# Fitting a nanobody to the strands of a cupin

How does a binder grip a surface where greasy side chains, hydroxyls and charges of both signs sit side by side? It has to cover the nonpolar patches without stranding the polar groups between them. That is the problem posed by this site on a cupin from Pseudomonadota, a stretch of β-strands and their neighbouring loops.

Target sequence: MNYKVSPAVSSKQLETDVVKVTRWDFAPYSETGWHIHDFDYIVIPVISGQLTIINPDGLSTKFDIFQGNSYNRRAGVEHNVQNLTDNKISFLEIEFKSGIE

Starting nanobody: QVQLQESGGGLVEAGGSLRLSCLGSGLFSLIGAVGWFRQAPGKEREFVASIDTSDGDTNYADSVKGRFTISRDNAKNTVYLQMSSLKPEDTAVYYCAGLLGDGREVWGQGTQVTVSS

Backbone model:
């Protein structure tokens, strides 16, 4: 089964010496691609949906995000984040250049 | 903290069957997916099968489709790999691994499966 997944769109909203804010917009069947975050970050969902998160060993899990329900993540994890649904998904990433602590 | 422990490995003749278990301890509810991997001597570890622990969605490597079945019992914090029609090339150390919602991965210590011809 060949499944075509397009790149999700990232847009930098702001960057200072201490924080960087990026908006991610996921069209249906889109993905961030493989990446590692250099900094701890907070995610603020803008459009709810189900993400599929894949690690380098090929394990994947589904993770539901809900508009306005923020969560955090630590730096250093490599993953690819996909929207494999028929609906748009969107969130903000707020990266903290000195860590969230 | 979450720990995984495999069991059920052993020696079995070709064509036989074996069921592996992956028992989770600690906060097993934090694991969103469990997978089985195997590594034969001198080879890289390879994916065998996985299951999403919330909805039961499964994936299999082509080499095991139709012969292996992954399943879960969330009440027992256990994931099973039922192996059938075993071949000598299935001989390996089998590992279970869990993917947590925050992206961390936890691994068991492995269980040996040896398929004799």
């Amino acid at each position: 089964m060949n499944y075509k997944v397009s790149p999700a769109v990232s847009s930098k909203q702001l960057e200072t010496d201490v924080v960087k804010v990026t908006r991610w917009d996921f069209a249906p069947y889109s993905e961030t691609g493989w990446h590692i975050h250099d900094f701890d970050y907070i995610v603020i969902p803008v459009i709810s949906g189900q993400l599929t998160i894949i690690n380098p060993d090929g394990l994947s899990t589904k993770f539901d995000i809900f508009q306005g329900n923020s969560y955090n993540r630590r730096a250093g994890v490599e993953h690819n984040v996909q929207n494999l649904t028929d609906n748009k998904i969107s969130f903000l990433e707020i990266e903290f250049k000195s860590g969230i602590e | 903290q979450v720990q995984l422990q495999e069991s059920g490995g052993g020696l079995v003749e070709a064509g036989g069957s074996l069921r592996l278990s992956c028992l989770g301890s600690g906060l097993f509810s934090l694991i969103g997916a469990v997978g089985w991997f195997r590594q034969a001597p001198g080879k890289e570890r390879e994916f065998v099968a996985s299951i999403d622990t919330s909805d039961g969605d499964t994936n299999y490597a082509d080499s095991v489709k139709g012969r292996f079945t992954i399943s879960r019992d969330n009440a027992k914090n256990t994931v099973y790999l039922q192996m059938s029609s075993l071949k000598p090339e299935d001989t390996a150390v089998y590992y279970c691994a869990g993917l947590l919602g925050d992206g961390r991965e936890v691994w068991g210590q492995g269980t040996q499966v040896t398929v004799s011809s």

Nothing here is measured in a lab: structures and binding outcomes alike are computational predictions. Numbering runs sequentially along each chain, without an antibody scheme.

In the starting model, the binder's CDR2 residues Asp52, Asp55 and Asp57 form salt bridges with target Lys62, and the backbone of Gly32 in CDR1 hydrogen-bonds to target Thr61. Framework Phe37 rests on target Asp57 and Leu59, while CDR3 reaches from target Asn55 to Arg73. Each trial alters the incumbent, the best design so far, and replacements always refer to the binder.

## Trial 1: L99M/R104S

With L99M/R104S, the binder is predicted to bind more strongly than the starting design. In CDR3, Leu99 lies against target Leu59, Ser60 and Thr61. The longer, unbranched Met99 keeps these neighbours and adds Ile53, Ile54 and Asn55. Arg104 has no lasting contact, whereas Ser104 settles against target Val77.

Binder Asp102 also gains contact with Val77 and a backbone hydrogen bond to target His79, while Gly101 loses its bond to target Arg73. The loop seems to fit more broadly, though this trial cannot divide the credit. Both replacements are carried forward.

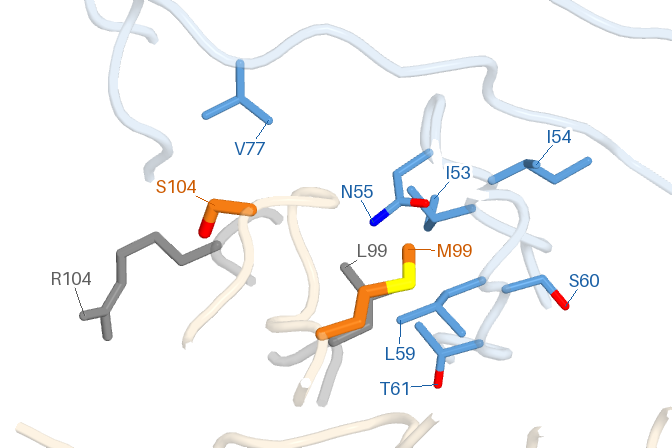
L99M/R104S near target Ile53, Asn55, Leu59, Thr61 and Val77, with old side chains in gray, new ones in orange and target residues in blue. The close-ups each come from a single predicted structure, whose polar contacts are dashed; some don't hold up in repeat predictions, and the text doesn't count them.

## Trial 2: G101Y

It would seem that G101Y raises predicted affinity. Gly101 in CDR3 only grazes target Ile53 and Arg73, but tyrosine lays a ring against Thr61 and Phe63. Binder Asp52 gains a hydrogen bond to Thr61, and Met99 lets go of Ile53 and Ile54. Covering the target's aromatic side chain probably outweighs that loss. Tyr101 joins the incumbent.

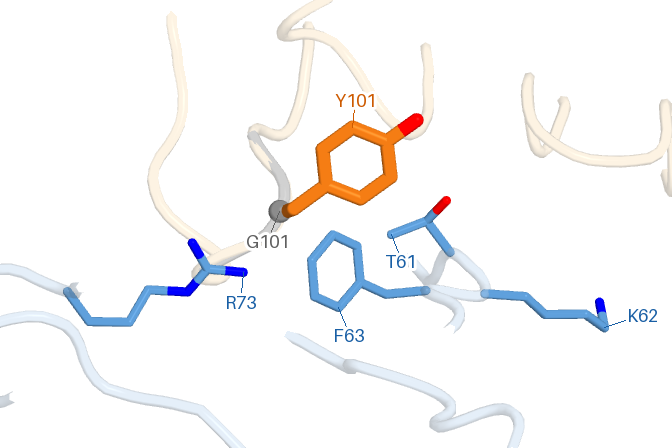
G101Y beside target Thr61, Lys62, Phe63 and Arg73.

## Trial 3: G32S/D55E

G32S/D55E is probably a far worse binder, and the model cannot place it reliably. In the incumbent, Gly32 bonds to target Thr61 through its backbone, and Asp55 pairs with target Lys62. Serine might crowd the former, and the longer glutamate might misplace its charge. Either could be responsible, and neither is kept.

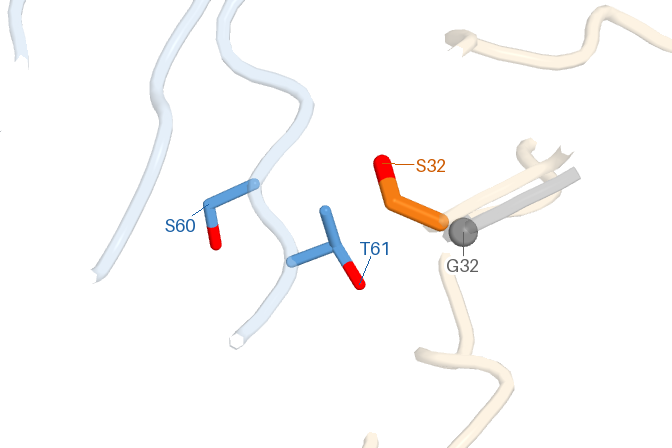
G32S overlaid on the earlier pose, near target Ser60 and Thr61.

## Trial 4: G32A/E105D

After G32A/E105D, the binder is expected to hold on much more loosely than the incumbent, with no clear docking position. Alanine adds a methyl where Gly32 meets target Thr61. Glu105 in CDR3 hydrogen-bonds to target Asn55 while lying against the like-charged target Asp57, so a shorter acid might lose the bond and keep the repulsion. The two effects cannot be separated.

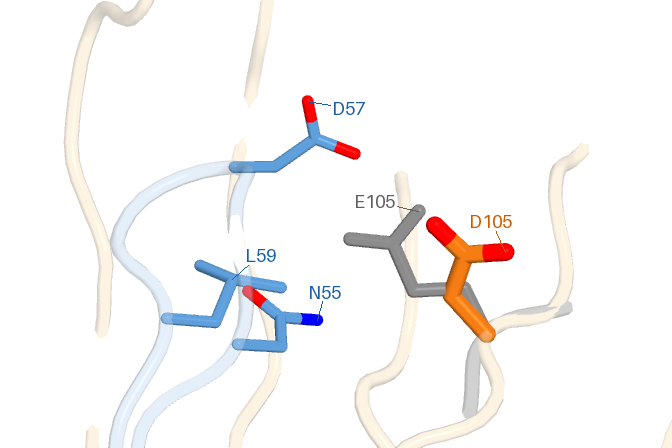
E105D overlaid on the earlier pose, near target Asn55, Asp57 and Leu59.

## Trial 5: L30S

Relative to the incumbent, L30S probably binds about the same. Neither leucine nor serine at this CDR1 position makes sustained contact with the target, which may be why the change in polarity matters little. Binder Met99 regains target Ile53 to no evident benefit, and Leu30 stays.

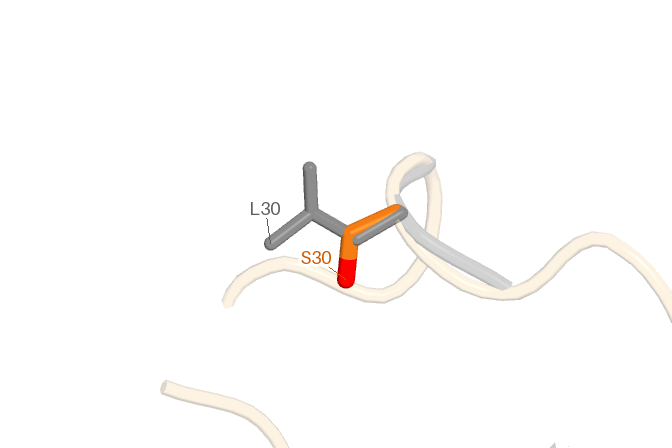
L30S, with no target residue close enough to draw.

## Trial 6: L100F

L100F produces tighter predicted binding than the incumbent. The contacts do not explain it: neither side chain at this CDR3 position consistently touches the target, and binder Asp52 loses its hydrogen bond to target Thr61. The ring might steady the loop between Met99 and Tyr101, but that is conjecture. Phe100 is carried forward.

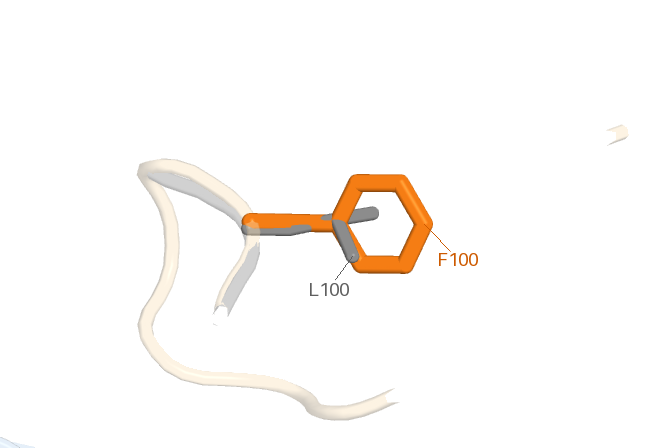
L100F, with no target residue within drawing range.

## Trial 7: D52H

With D52H, the binder is computed to bind far more weakly, and its placement becomes uncertain. Asp52 in CDR2 engages target Lys62 through both a salt bridge and a hydrogen bond to the lysine's backbone. Histidine is bulkier and lacks the negative charge, so it probably cannot fill both roles. Asp52 remains.

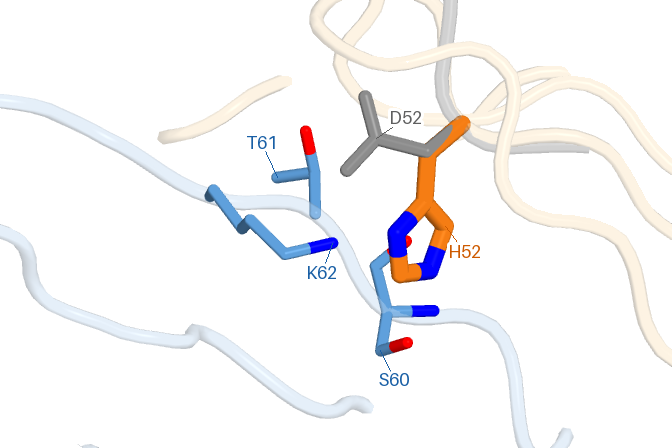
D52H overlaid on the earlier pose, near target Ser60, Thr61 and Lys62.

## Trial 8: A33Y/G35H

A33Y/G35H appears to leave predicted affinity much lower, and no dependable complex emerges. In CDR1, Ala33 brushes target Ser60 and Thr61, and Gly35 brushes Leu59. Such light contact need not mean spare room: one or both rings may push the binder off the strand. The pair is dropped.

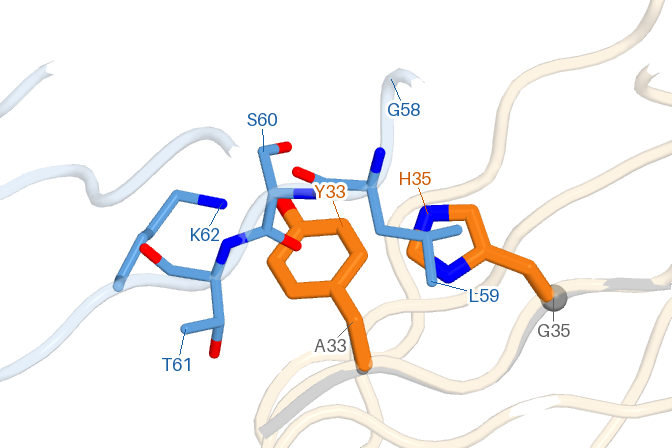
A33Y/G35H overlaid on the earlier pose, along target Gly58 to Lys62.

## Trial 9: M99L

M99L, which restores the original residue, is probably a worse binder. Leucine touches the same target residues as methionine: Asn55, Leu59, Ser60 and Thr61. The differences lie elsewhere. Binder Gly103 loses its backbone hydrogen bond to target Asn55, binder Asp55 no longer presses on Lys62, and Glu105 eases off target Asp57. A new salt bridge from binder Arg45 to target Asp57 does not make up for this.

Methionine's flexibility may let its neighbours seat better. This isolated comparison supports Met99, which stays.

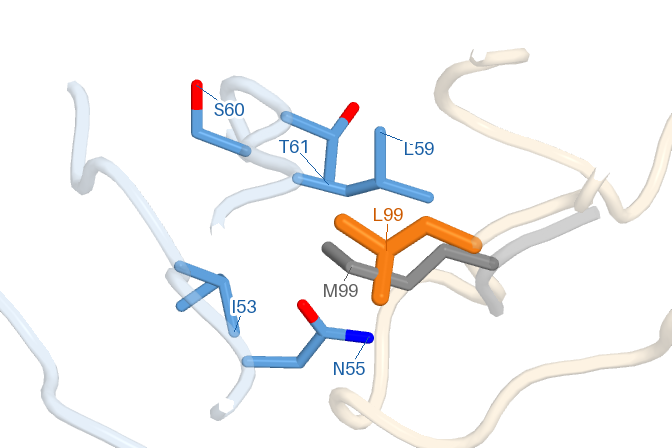
M99L among target Ile53, Asn55, Leu59, Ser60 and Thr61.

## Trial 10: G32D

After G32D, the modelled grip is far looser than the incumbent's, with no well-defined pose. Target Lys62 is nearby, yet the extra acid does not help. Serine and alanine also fare badly here, although only alongside other replacements. The simplest inference is that the backbone bond to target Thr61 needs glycine's small size or conformational freedom.

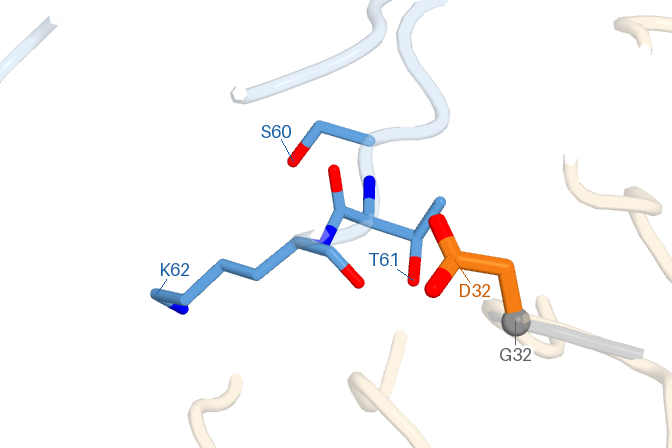
G32D overlaid on the earlier pose, near target Ser60, Thr61 and Lys62.

## Trial 11: S50G/D52W

Relative to the incumbent, S50G/D52W probably binds far worse, and its orientation is unresolved. Ser50 in CDR2 only skims target Leu59, whereas tryptophan at 52 removes an acid paired with target Lys62. Given D52H, tryptophan is the likelier cause, though S50G is untested alone.

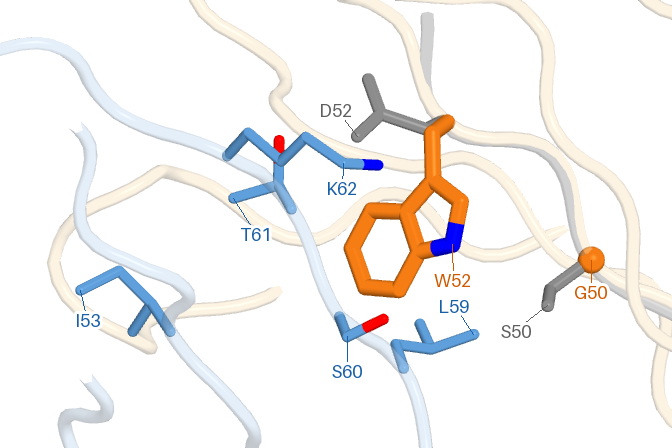
S50G/D52W overlaid on the earlier pose, near target Ile53 and Leu59 to Lys62.

## Trial 12: D55E/G103V

D55E/G103V produces much looser predicted binding and no trustworthy pose. Glutamate again lengthens an acid that pairs with target Lys62. Valine puts a branched side chain where CDR3's Gly103 bonds through its backbone to target Asn55, possibly distorting the loop. Neither can be blamed individually, and the incumbent stands.

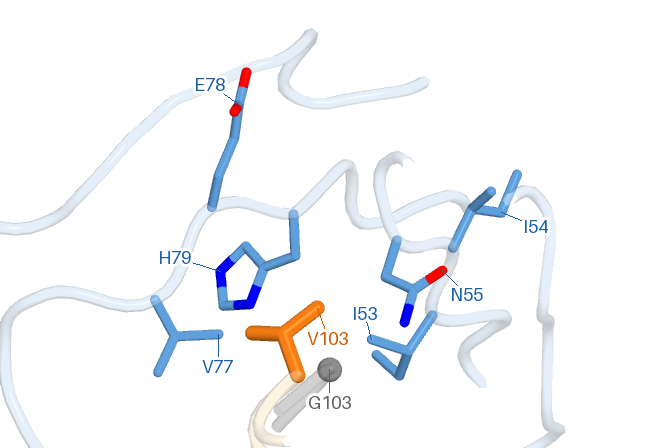
G103V overlaid on the earlier pose, near target Ile53, Asn55, Val77 and His79.

## Trial 13: D55N

With D55N, the binder is predicted to bind far more weakly, and the model cannot settle on a complex. Asparagine keeps nearly the shape of Asp55 but cannot form its salt bridge to target Lys62, so the charge probably matters. The glutamate variants hint that length matters too, though each carries another replacement.

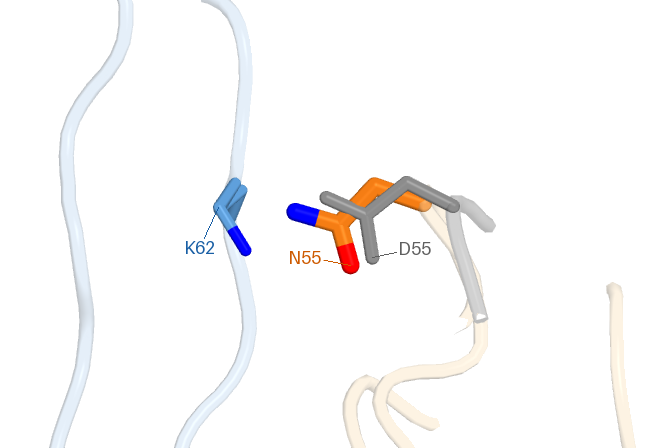
D55N overlaid on the earlier pose, beside target Lys62.

## Trial 14: S104A

It would seem that S104A leaves predicted affinity about where it is. Alanine rests on target Val77 just as serine does, and binder Asp52 recovers its hydrogen bond to target Thr61. The hydroxyl appears dispensable against a nonpolar valine. With no clear gain, Ser104 stays.

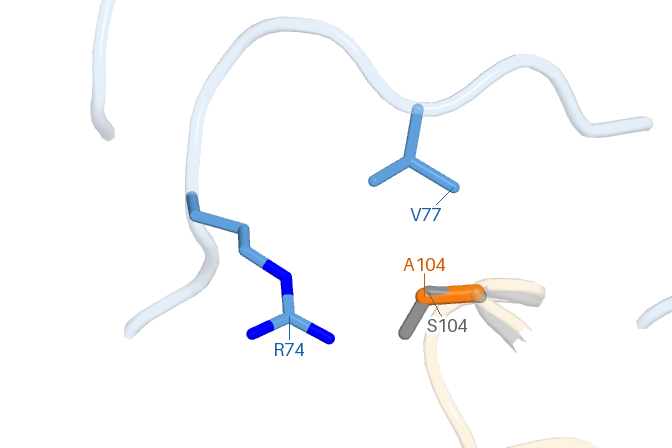
S104A near target Arg74 and Val77.

## Trial 15: A97Y/D102L

A97Y/D102L is probably a far worse binder, with no reliable placement. Ala97, at the base of CDR3, lightly touches target Leu59, where tyrosine may not fit. Asp102 lies against target Arg73 and Val77 and makes a backbone hydrogen bond to His79. Leucine would remove a negative charge from beside the arginine. Either change could explain the result.

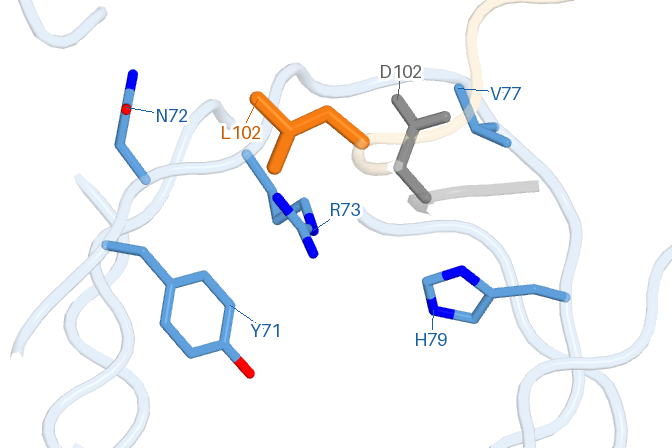
D102L overlaid on the earlier pose, near target Arg73, Val77 and His79.

## Trial 16: A33G

After A33G, the binder is expected to hold on far more loosely than the incumbent. Glycine brushes target Ser60 and Thr61 much as alanine does. Binder Met99 picks up target Ile54, and binder Asp55 loses its close packing with Lys62, but these shifts hardly explain so large a drop. Alanine may brace CDR1 while taking little room, which would also fit the A33Y/G35H result.

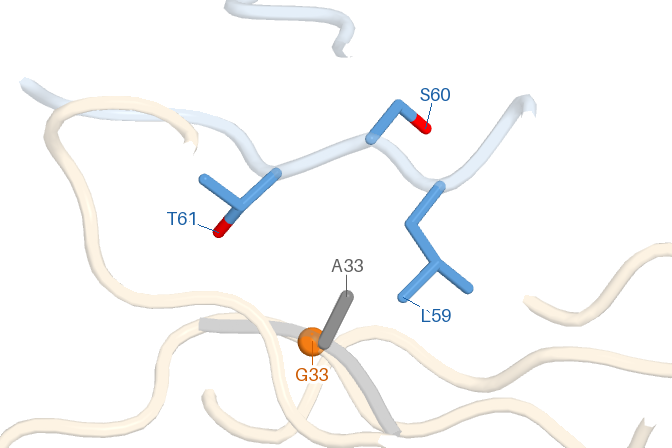
A33G near target Leu59, Ser60 and Thr61.

## Trial 17: M99T

Relative to the incumbent, M99T probably binds much worse, and its docking is uncertain. Met99 spans target Asn55, Leu59, Ser60 and Thr61. Threonine is shorter, more polar and branched next to the backbone, so it likely leaves that patch poorly covered.

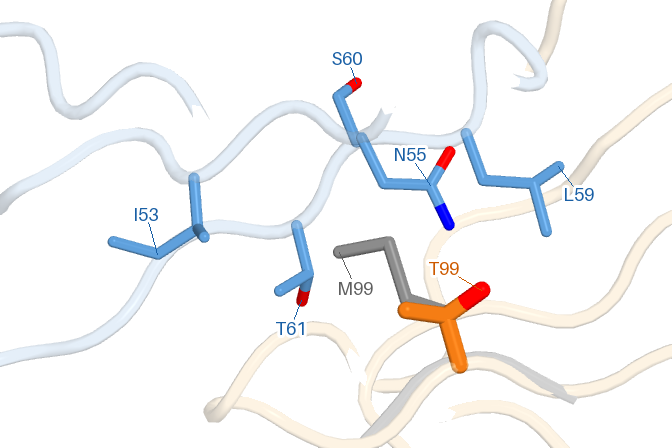
M99T overlaid on the earlier pose, near target Asn55, Leu59, Ser60 and Thr61.

## Trial 18: M99W

M99W produces far looser predicted binding, without a convincing pose. Tryptophan offers plenty of nonpolar surface, but its rigid rings may not fit the space Met99 occupies against target Asn55 and Leu59 to Thr61. Taken with leucine and threonine, this suggests the position needs a slim, flexible side chain with some reach.

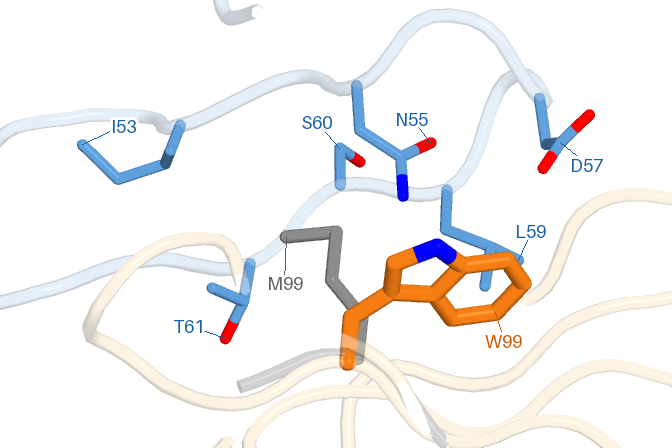
M99W overlaid on the earlier pose, near target Asn55, Asp57, Leu59 and Thr61.

## Trial 19: D52G/G103Y

With D52G/G103Y, the binder is computed to bind far more weakly and cannot be positioned with confidence. Glycine at 52 removes a carboxylate that holds target Lys62, while tyrosine adds bulk where Gly103 bonds to target Asn55. Both are plausible causes, and neither is adopted.

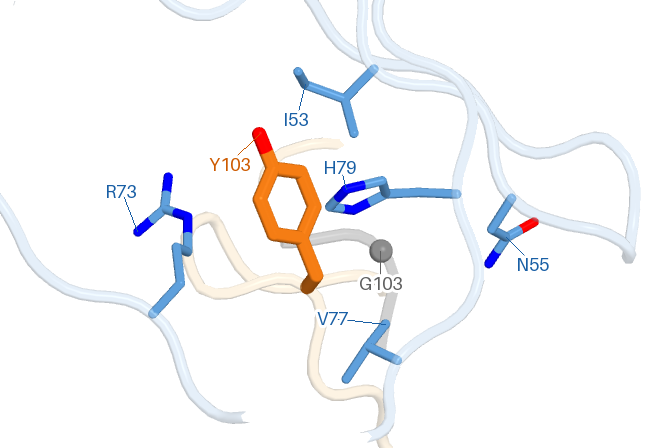
G103Y overlaid on the earlier pose, near target Ile53, Asn55, Arg73, Val77 and His79.

## The resulting design

The best design carries L99M/L100F/G101Y/R104S, all in CDR3. It is predicted to bind far better than the starting nanobody, with a confidently modelled interface.

Final sequence: QVQLQESGGGLVEAGGSLRLSCLGSGLFSLIGAVGWFRQAPGKEREFVASIDTSDGDTNYADSVKGRFTISRDNAKNTVYLQMSSLKPEDTAVYYCAGMFYDGSEVWGQGTQVTVSS

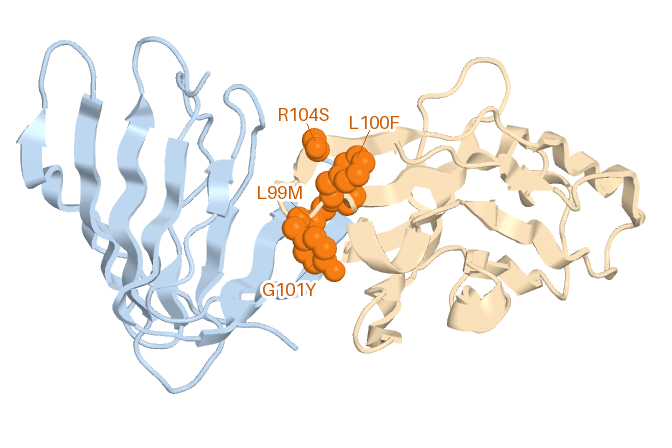
The final complex, with the target in pale blue, the binder in pale orange and side chains that differ from the start as orange spheres.

## What this target wants

The predictions favor negative charge around target Lys62, supplied by binder Asp52, Asp55 and Asp57. Replacing Asp52 or neutralizing Asp55 is very costly, while Asp57 goes untested. Along target Leu59 to Thr61, they favor a close approach, with glycine at binder position 32 and alanine at 33.

In CDR3, the predictions favor flexible methionine at 99, tyrosine at 101 against target Thr61 and Phe63, and, for reasons the contacts leave open, phenylalanine at 100. Serine and alanine serve equally at 104 against target Val77. Binder Asp102, Gly103 and Glu105 hold the hydrogen bonds to target His79 and Asn55 and look worth keeping, although none is varied alone.

The things to avoid, by these models, are stripping charge from around target Lys62, putting a branched or bulky residue at binder position 99, and assuming that a small residue at the interface marks a gap to be filled.